A protein surface that mixes basic side chains with small polar residues poses a chemical problem: it offers little hydrophobic area, and a binder must replace the water it strips from charged and hydrogen-bonding groups. The site studied here was such a surface, on a DUF3489 domain-containing protein from Caulobacteraceae. All structures and binding effects below were predicted by computation, not measured.

Target sequence: MTKSSRRSGASPTDSSAEIPTEPAKTKIASVVDLLRNPGGATLETMMRATGWQAHSVRGALAGSIKKGMGLHVVSEKVDGVRIYRISAEVSA

Starting 92-residue minibinder: GKPKYIIRITKRQDKVLIEIDGEEEDDDEELYALLFGGGEEVRDKEDIEKLEKKLKTKKLSKSQRKALESVAKKGKEIIKSGPDEVIVKVVD

Here is the predicted structure of the unmutated complex.
Amino acid sequence: MTKSSRRSGASPTDSSAEIPTEPAKTKIASVVDLLRNPGGATLETMMRATGWQAHSVRGALAGSIKKGMGLHVVSEKVDGVRIYRISAEVSA
Amino acid sequence: GKPKYIIRITKRQDKVLIEIDGEEEDDDEELYALLFGGGEEVRDKEDIEKLEKKLKTKKLSKSQRKALESVAKKGKEIIKSGPDEVIVKVVD
Repeated sequence: MTKSSRRSGASPTDSSAEIPTEPAKTKIASVVDLLRNPGGATLETMMRATGWQAHSVRGALAGSIKKGMGLHVVSEKVDGVRIYRISAEVSA
Repeated sequence: GKPKYIIRITKRQDKVLIEIDGEEEDDDEELYALLFGGGEEVRDKEDIEKLEKKLKTKKLSKSQRKALESVAKKGKEIIKSGPDEVIVKVVD
């Protein structure tokens, strides 16, 4: 089917007609927001928010977020569960 | 024994999809940063060659180095003429 269900006035292949006040949040931005929560985030929480597999989340934490954005991501085990967070070193 | 990492490498045209299953340990950051640092799971030949160069200068555990060297070697083989899928098991 070569016809779009959209009106063919301009026939653009651009983004959707509805744009939020802010740009669509990237998966990376969602992870960063979770890491800034007071209790930090578990791997599972970040996986649910992004739809990524565990290895992708862990790669983003160590690569894009830590190295790419310069955020000081740390983790520690709390009651057998690993909690990731952004170090207070960045802010008080 | 039991493998520390199970890595699946799948051919995608002139690229490979890399997936890894392993325990959630904090000493694995460099492995995950090198493989998935941008959140991408798909790598072309150029990306794999960059990975090989980085391995020469990175301080890696024995398991991390073995995993990354295997991914680089198998990834290039698969892109060129290998099977559609290879599974690499890394033991401590």

In the starting model, the binder's first helix laid Tyr32, Ala33 and Phe36 against a helical target surface bearing His55, Arg58 and Ala62. Acidic binder residues paired with the target's Arg58, Lys66, Lys67 and Arg82. Each variant carried binder mutations made on the current lead, the best design up to that point.

## Variant 1: I20M, E41D

I20M with E41D was predicted to strengthen binding, and both were kept. In a binder loop, the shorter Asp41 hydrogen-bonded to target His55, where Glu41 had bonded to Ser56. Strand residue 20 largely withdrew from His55, binder Phe36 gained a backbone hydrogen bond with target Ala60, and binder Asp28 lost its salt bridge to Arg58. Neither mutation could be credited alone.

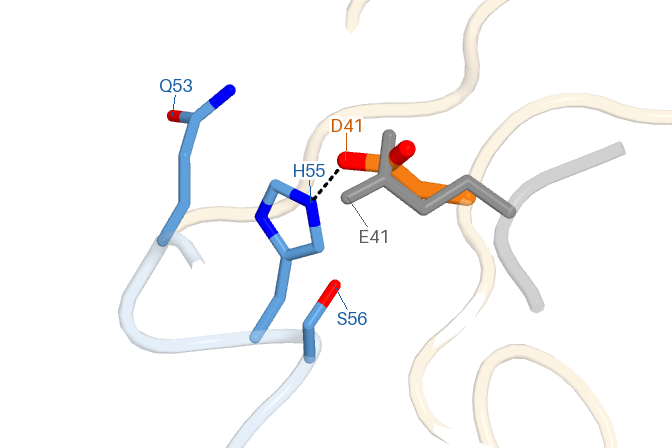
E41D near target Gln53, His55 and Ser56, with the old side chain gray, the new one orange and target residues blue. Only one of the repeated predictions is pictured each time, with dashes for its possible hydrogen bonds; some don't hold up in repeat predictions, and the text doesn't count them.

## Variant 2: E23Q, F36N

With E23Q and F36N, predicted binding was far weaker, and no reliable complex emerged. Binder Glu23 had bonded to target Arg58 through its backbone, which glutamine could also supply. Loss of the Phe36 ring from target His55 therefore seemed the likelier cause.

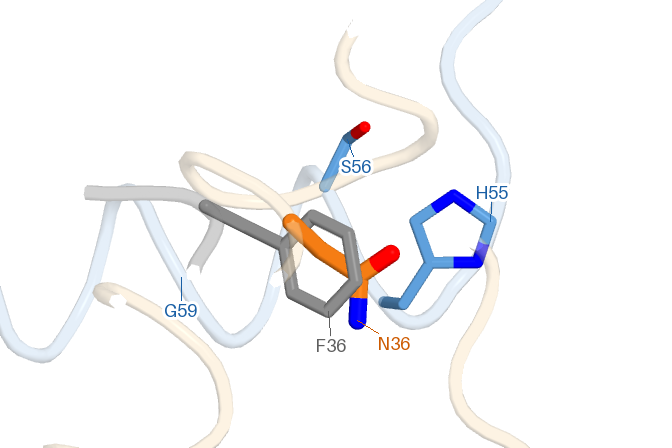
F36N laid onto the earlier design's pose, with target His55, Ser56 and Gly59.

## Variant 3: Y32S, F36N

Pairing Y32S with F36N was predicted to diminish binding sharply. The binder could not be placed with confidence. Both helix rings had rested on target His55, and Tyr32 had also packed against and hydrogen-bonded to target Arg58. Small polar side chains probably could not cover that surface.

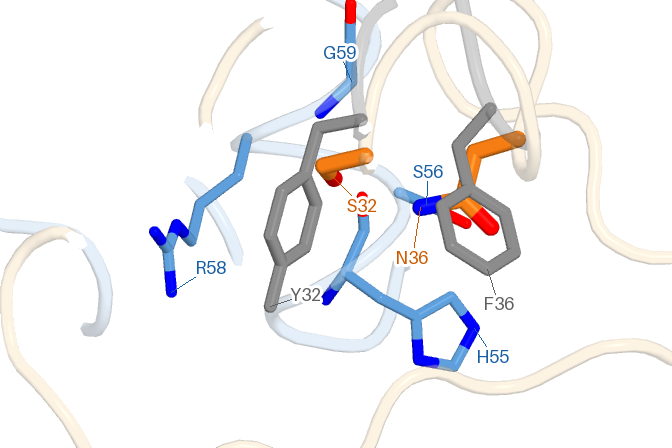
Y32S and F36N laid onto the earlier design's pose, with target His55, Ser56, Arg58 and Gly59.

## Variant 4: E29D, G37Q

E29D and G37Q together were predicted to boost binding and entered the current lead. On the binder helix, Asp29 preserved the packing on target Ala62 and the salt bridge to Lys66. The backbone hydrogen bonds from binder position 37 to target Ser64 gave way to one from Gly38, and Phe36 lost its bond with target Ala60. These contacts did not clearly explain the gain.

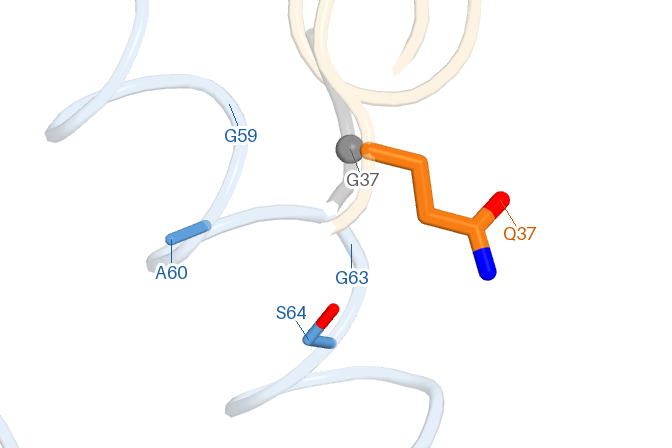
G37Q beside target Gly59, Ala60, Gly63 and Ser64.

## Variant 5: E30A, Y32F

Predicted binding was weaker after E30A and Y32F. Binder Ala30 could not form the salt bridge to target Lys67, and Phe32 kept its packing but lacked the hydroxyl to bond with target Arg58. Binder Glu24 also lost its hydrogen bond to target Tyr84. Any of these polar losses may have contributed.

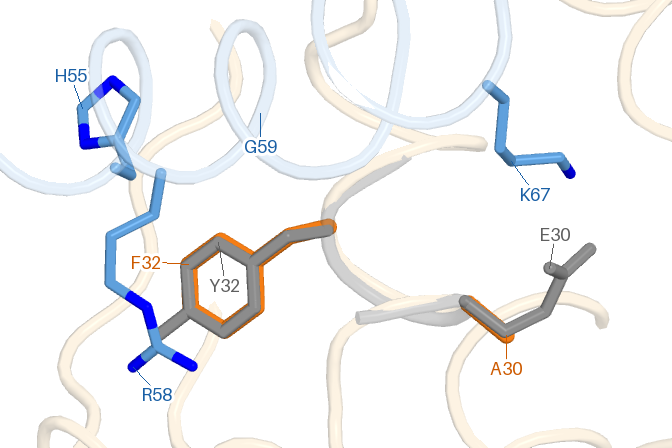
Y32F and E30A with target His55, Arg58, Gly59 and Lys67.

## Variant 6: E25D, G38D, S63T

The combination of E25D, G38D and S63T was predicted to strengthen binding and became the current lead. Binder Asp38 only grazed target Ile28, Trp52 and Ser64, while the neighbouring Gln37 backbone took over hydrogen bonding to Ser64. Binder Asp25 stayed at the margin, Thr63 made no lasting contact, and Glu24 lost a backbone bond to target Arg82. Replacing a flexible glycine may have steadied the loop, although no mutation was isolated.

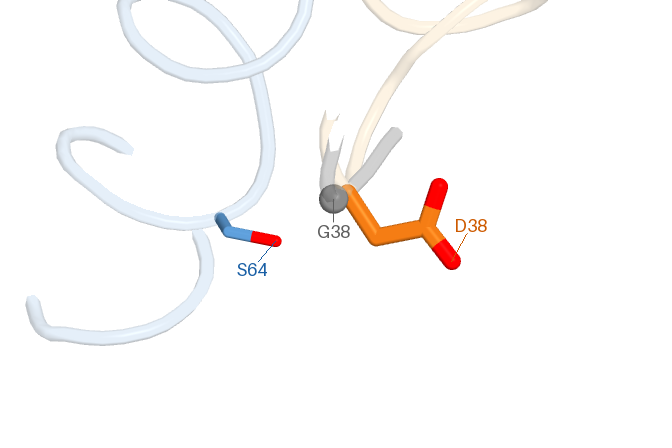
G38D next to target Ser64.

## Variant 7: R12E, L17K

R12E and L17K left predicted binding about the same and were not kept. Neither strand position had engaged the target, and the new Lys17 only brushed target Gln53.

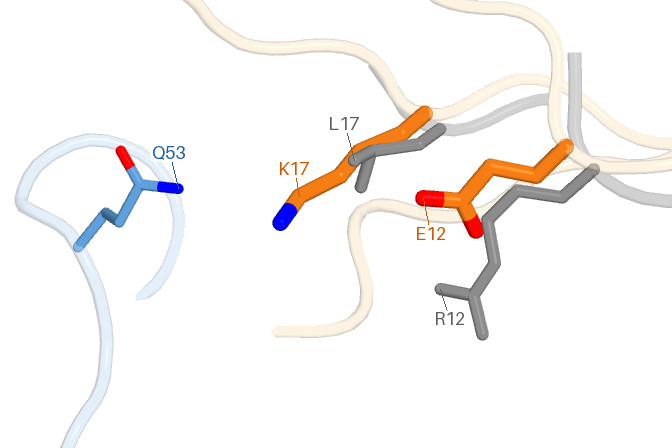
L17K and R12E, with target Gln53.

## Variant 8: D28L, V88I

D28L with V88I was predicted to weaken binding greatly, leaving no dependable pose. Binder Asp28 had only skimmed target Arg58, and strand residue Val88 had no stable target contact, so direct contacts did not explain the drop. Leucine may have disturbed the acidic loop leading into the first helix.

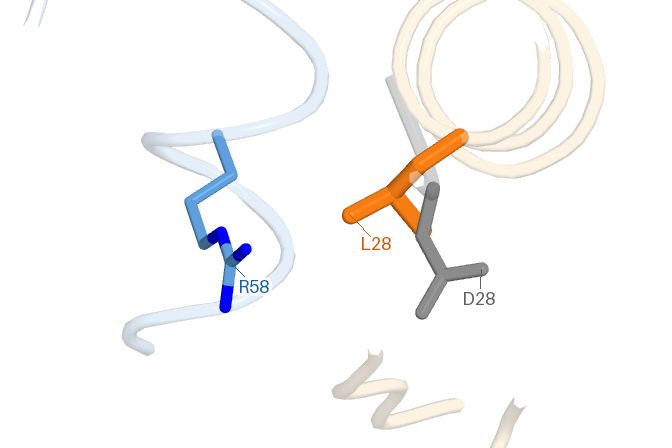
D28L near target Arg58.

## Variant 9: K2P, V42I

Predicted binding was essentially unchanged by K2P and V42I, and the current lead stood. Both binder loop positions lacked steady contact with the target before and after mutation.

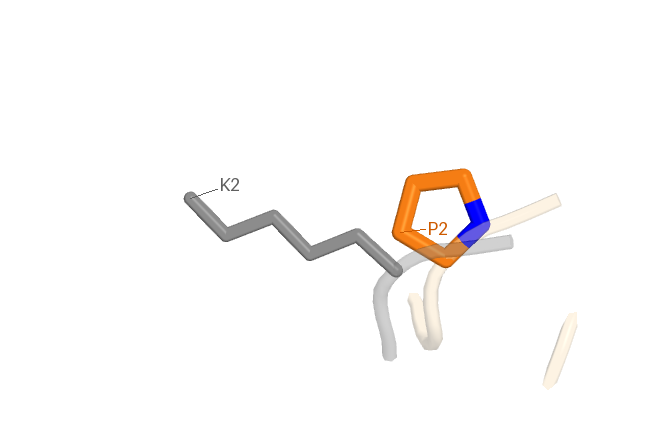
K2P, with no target residue close enough to be drawn.

## Variant 10: E19D, Q37E

Together, E19D and Q37E were predicted to diminish binding. On the binder's second strand, the shorter Asp19 hydrogen-bonded to target His55 instead of Gln53. Binder Glu37 retained the backbone bonds to target Ser64. The cost may have come from the lost reach to Gln53 or from the new charge at position 37.

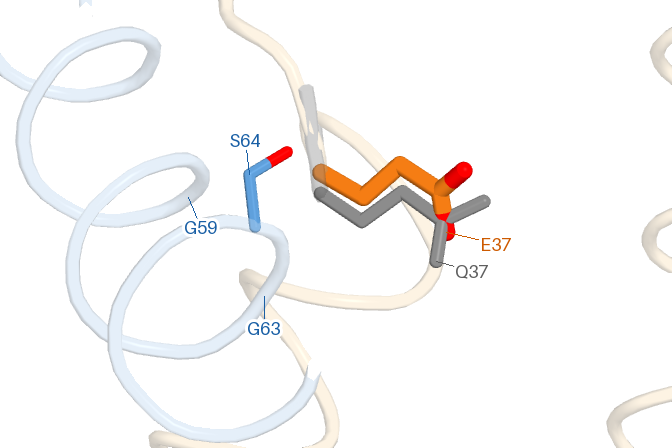
Q37E beside target Gly59, Gly63 and Ser64.

## Variant 11: G22A, L55V

G22A and L55V made little difference to predicted binding and were set aside. Binder Ala22 kept the loop's backbone hydrogen bond to target Arg58, while position 55 in the binder's second helix stayed out of the interface.

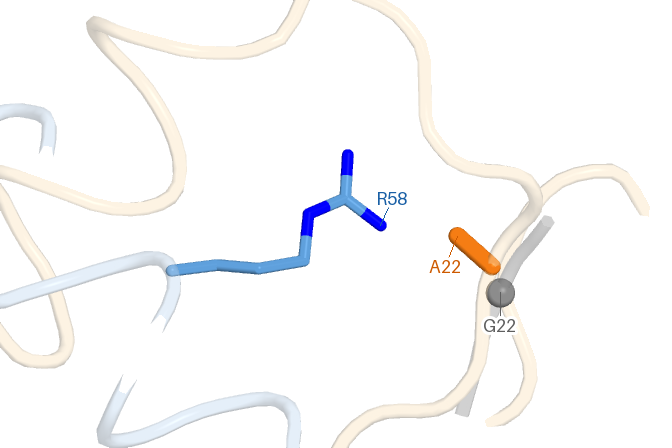
G22A next to target Arg58.

## Variant 12: G22A, A72V

When G22A was combined with A72V, predicted binding again held level, and neither was adopted. The backbone bond to target Arg58 persisted, and Val72 in the binder's third helix found no target partner.

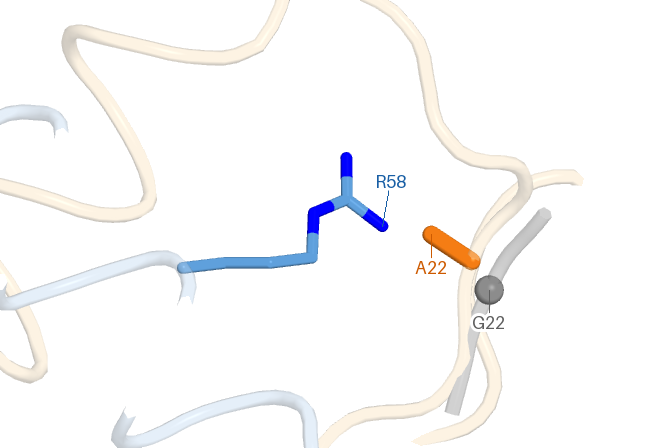
The G22A mutation and target Arg58.

## Variant 13: E19I, A33S

Predicted binding was weaker with E19I and A33S. Binder Ile19 still lay against target His55 but could not hydrogen-bond to Gln53, and a new backbone bond from Met20 to His55 evidently did not compensate. Binder Ser33 remained on target Ala62, where a hydroxyl may have suited the methyl contact poorly.

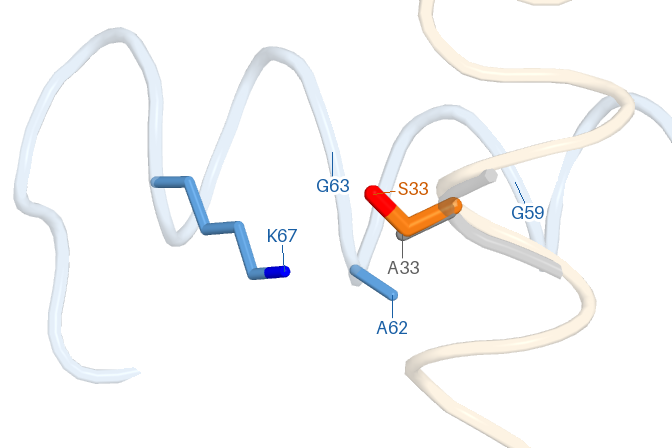
A33S with target Gly59, Ala62, Gly63 and Lys67.

## Variant 14: Y32I, F36L, D38T

Y32I, F36L and D38T were predicted to weaken binding severely, and the binder's placement became uncertain. Binder positions 32 and 36 remained hydrophobic, which suggested that target His55 and Arg58 favored flat aromatic rings over branched chains. A contribution from the peripheral Thr38 could not be excluded.

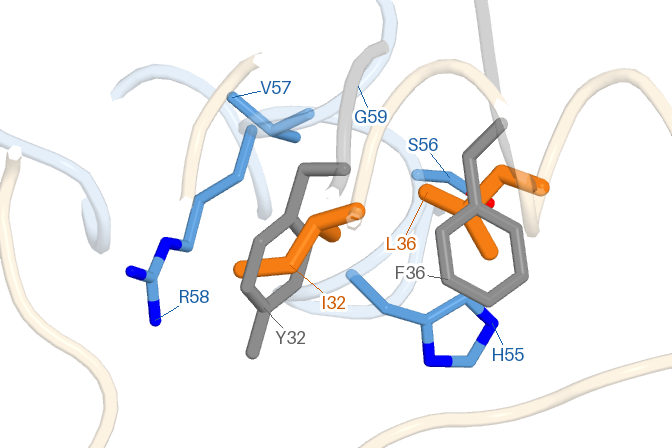
F36L and Y32I laid onto the earlier design's pose, with target His55 through Gly59.

## Variant 15: I18W, A33M, D41E

After I18W, A33M and D41E, predicted binding was much weaker. Binder Met33 reached target Gly63 as well as Ala62, Trp18 remained marginal, and position 41 let go of target His55. Hydrogen bonds were also lost from binder Gly22, Glu24 and Gln37 to target Arg58, Tyr84 and Ser64, respectively. Such scattered losses suggested that added bulk, perhaps at position 33, had shifted the binder.

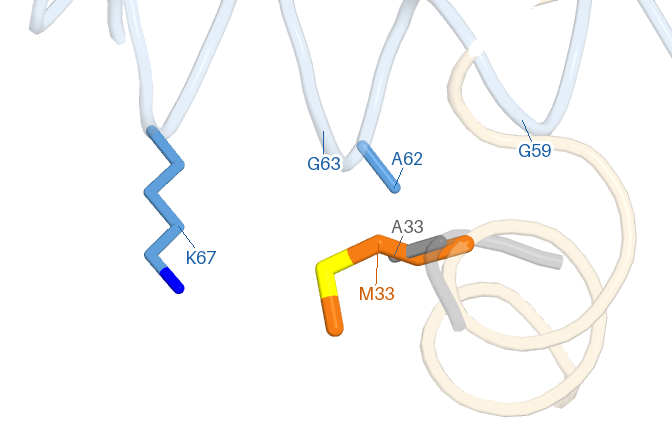
A33M with target Gly59, Ala62, Gly63 and Lys67.

## Variant 16: R12E, L17K, G22A

Combining R12E, L17K and G22A had no clear effect on predicted binding, so the current lead remained. As before, binder Glu12 stayed clear of the target, Lys17 lightly touched target Gln53, and Ala22 held its backbone bond to target Arg58.

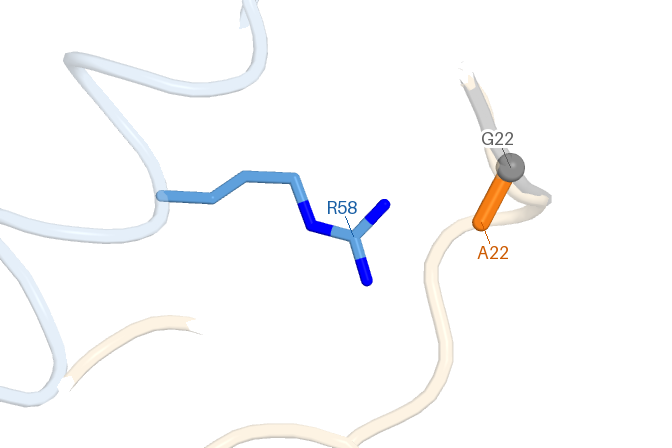
G22A shown with target Arg58.

## Variant 17: G22R, E23R

G22R and E23R were predicted to diminish binding. Binder Arg22 exchanged the backbone bond to target Arg58 for packing on Leu43 and Ala54 and a salt bridge to Glu44. Binder Arg23 kept its backbone bond to Arg58, and Asp29 gained a salt bridge there. However, binder Tyr32 lost its hydrogen bond to Arg58, and Glu24 no longer rested on target Leu43 and Arg82. The new contacts apparently did not repay those they displaced.

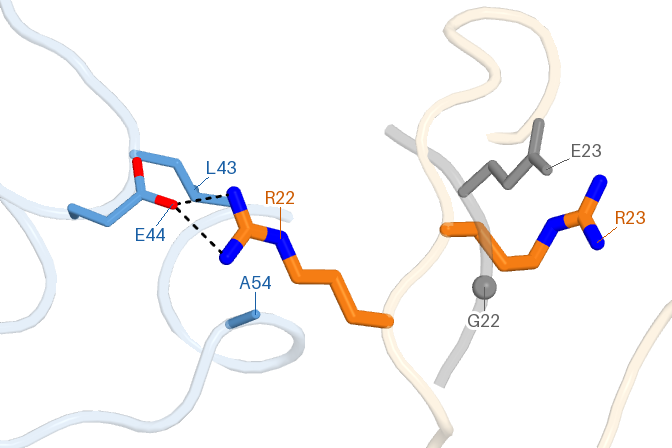
G22R and E23R with target Leu43, Glu44 and Ala54.

## Variant 18: I18V, A33V, Q37I

With I18V, A33V and Q37I, predicted binding was far weaker, and no trustworthy pose was found. Binder Ile18 had been peripheral, making the other sites likelier causes. Branched Val33 may have crowded target Ala62, or Ile37 may have strained the loop backbone that bound target Ser64.

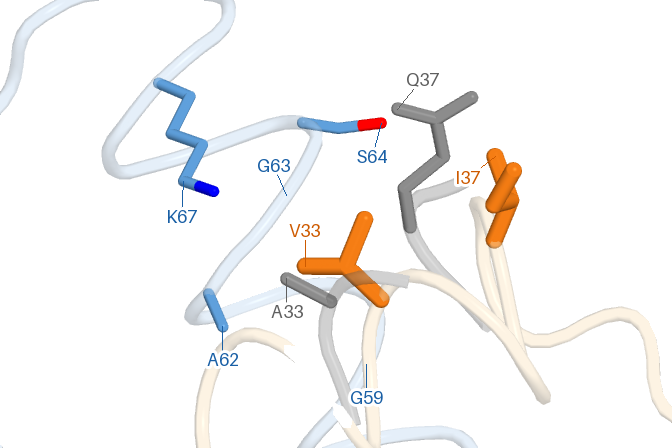
A33V and Q37I with target Gly59, Ala62, Gly63, Ser64 and Lys67.

## The final design and the target's preferences

Variant 6 was the best design, with predicted binding far stronger than at the start and a confidently modelled interface. It carried I20M, E25D, E29D, G37Q, G38D, E41D and S63T.

Final sequence: GKPKYIIRITKRQDKVLIEMDGEEDDDDDELYALLFQDGEDVRDKEDIEKLEKKLKTKKLSKTQRKALESVAKKGKEIIKSGPDEVIVKVVD

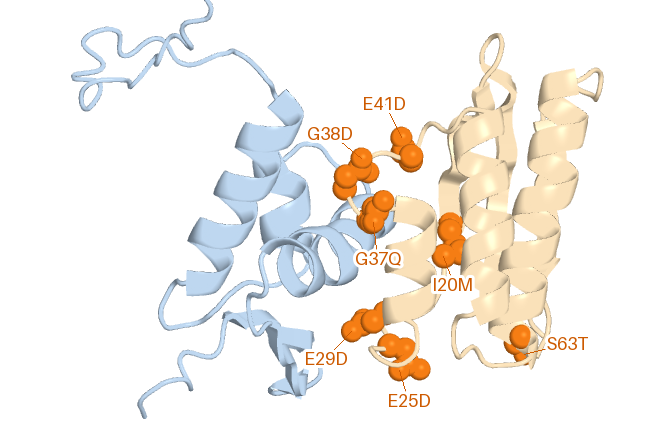
The final complex, with the target pale blue, the binder pale orange and side chains that differ from the start as orange spheres.

The predictions favored a binder helix with aromatic Tyr32 and Phe36 against target His55, the tyrosine also bonding to Arg58, and a small Ala33 against target Ala62. Around this core they favored acidic binder residues, each with a target partner: Glu19 with Gln53, Glu24 with Tyr84 and Arg82, Asp29 with Lys66, Glu30 with Lys67, and Asp41 with His55. Binder loops added backbone hydrogen bonds, from positions 22 and 23 to Arg58, from 37 to Ser64 and from 39 to Ser56. Glycine or alanine served at 22, and glutamine was favored at 37.

The predictions disfavored variants that removed the aromatic rings, enlarged Ala33, replaced Glu19, Asp28 or Glu30, or put arginines into the acidic loop. Because mutations always came in groups, these preferences remained inferences, best supported where different substitutions agreed, as at binder positions 32, 33 and 36.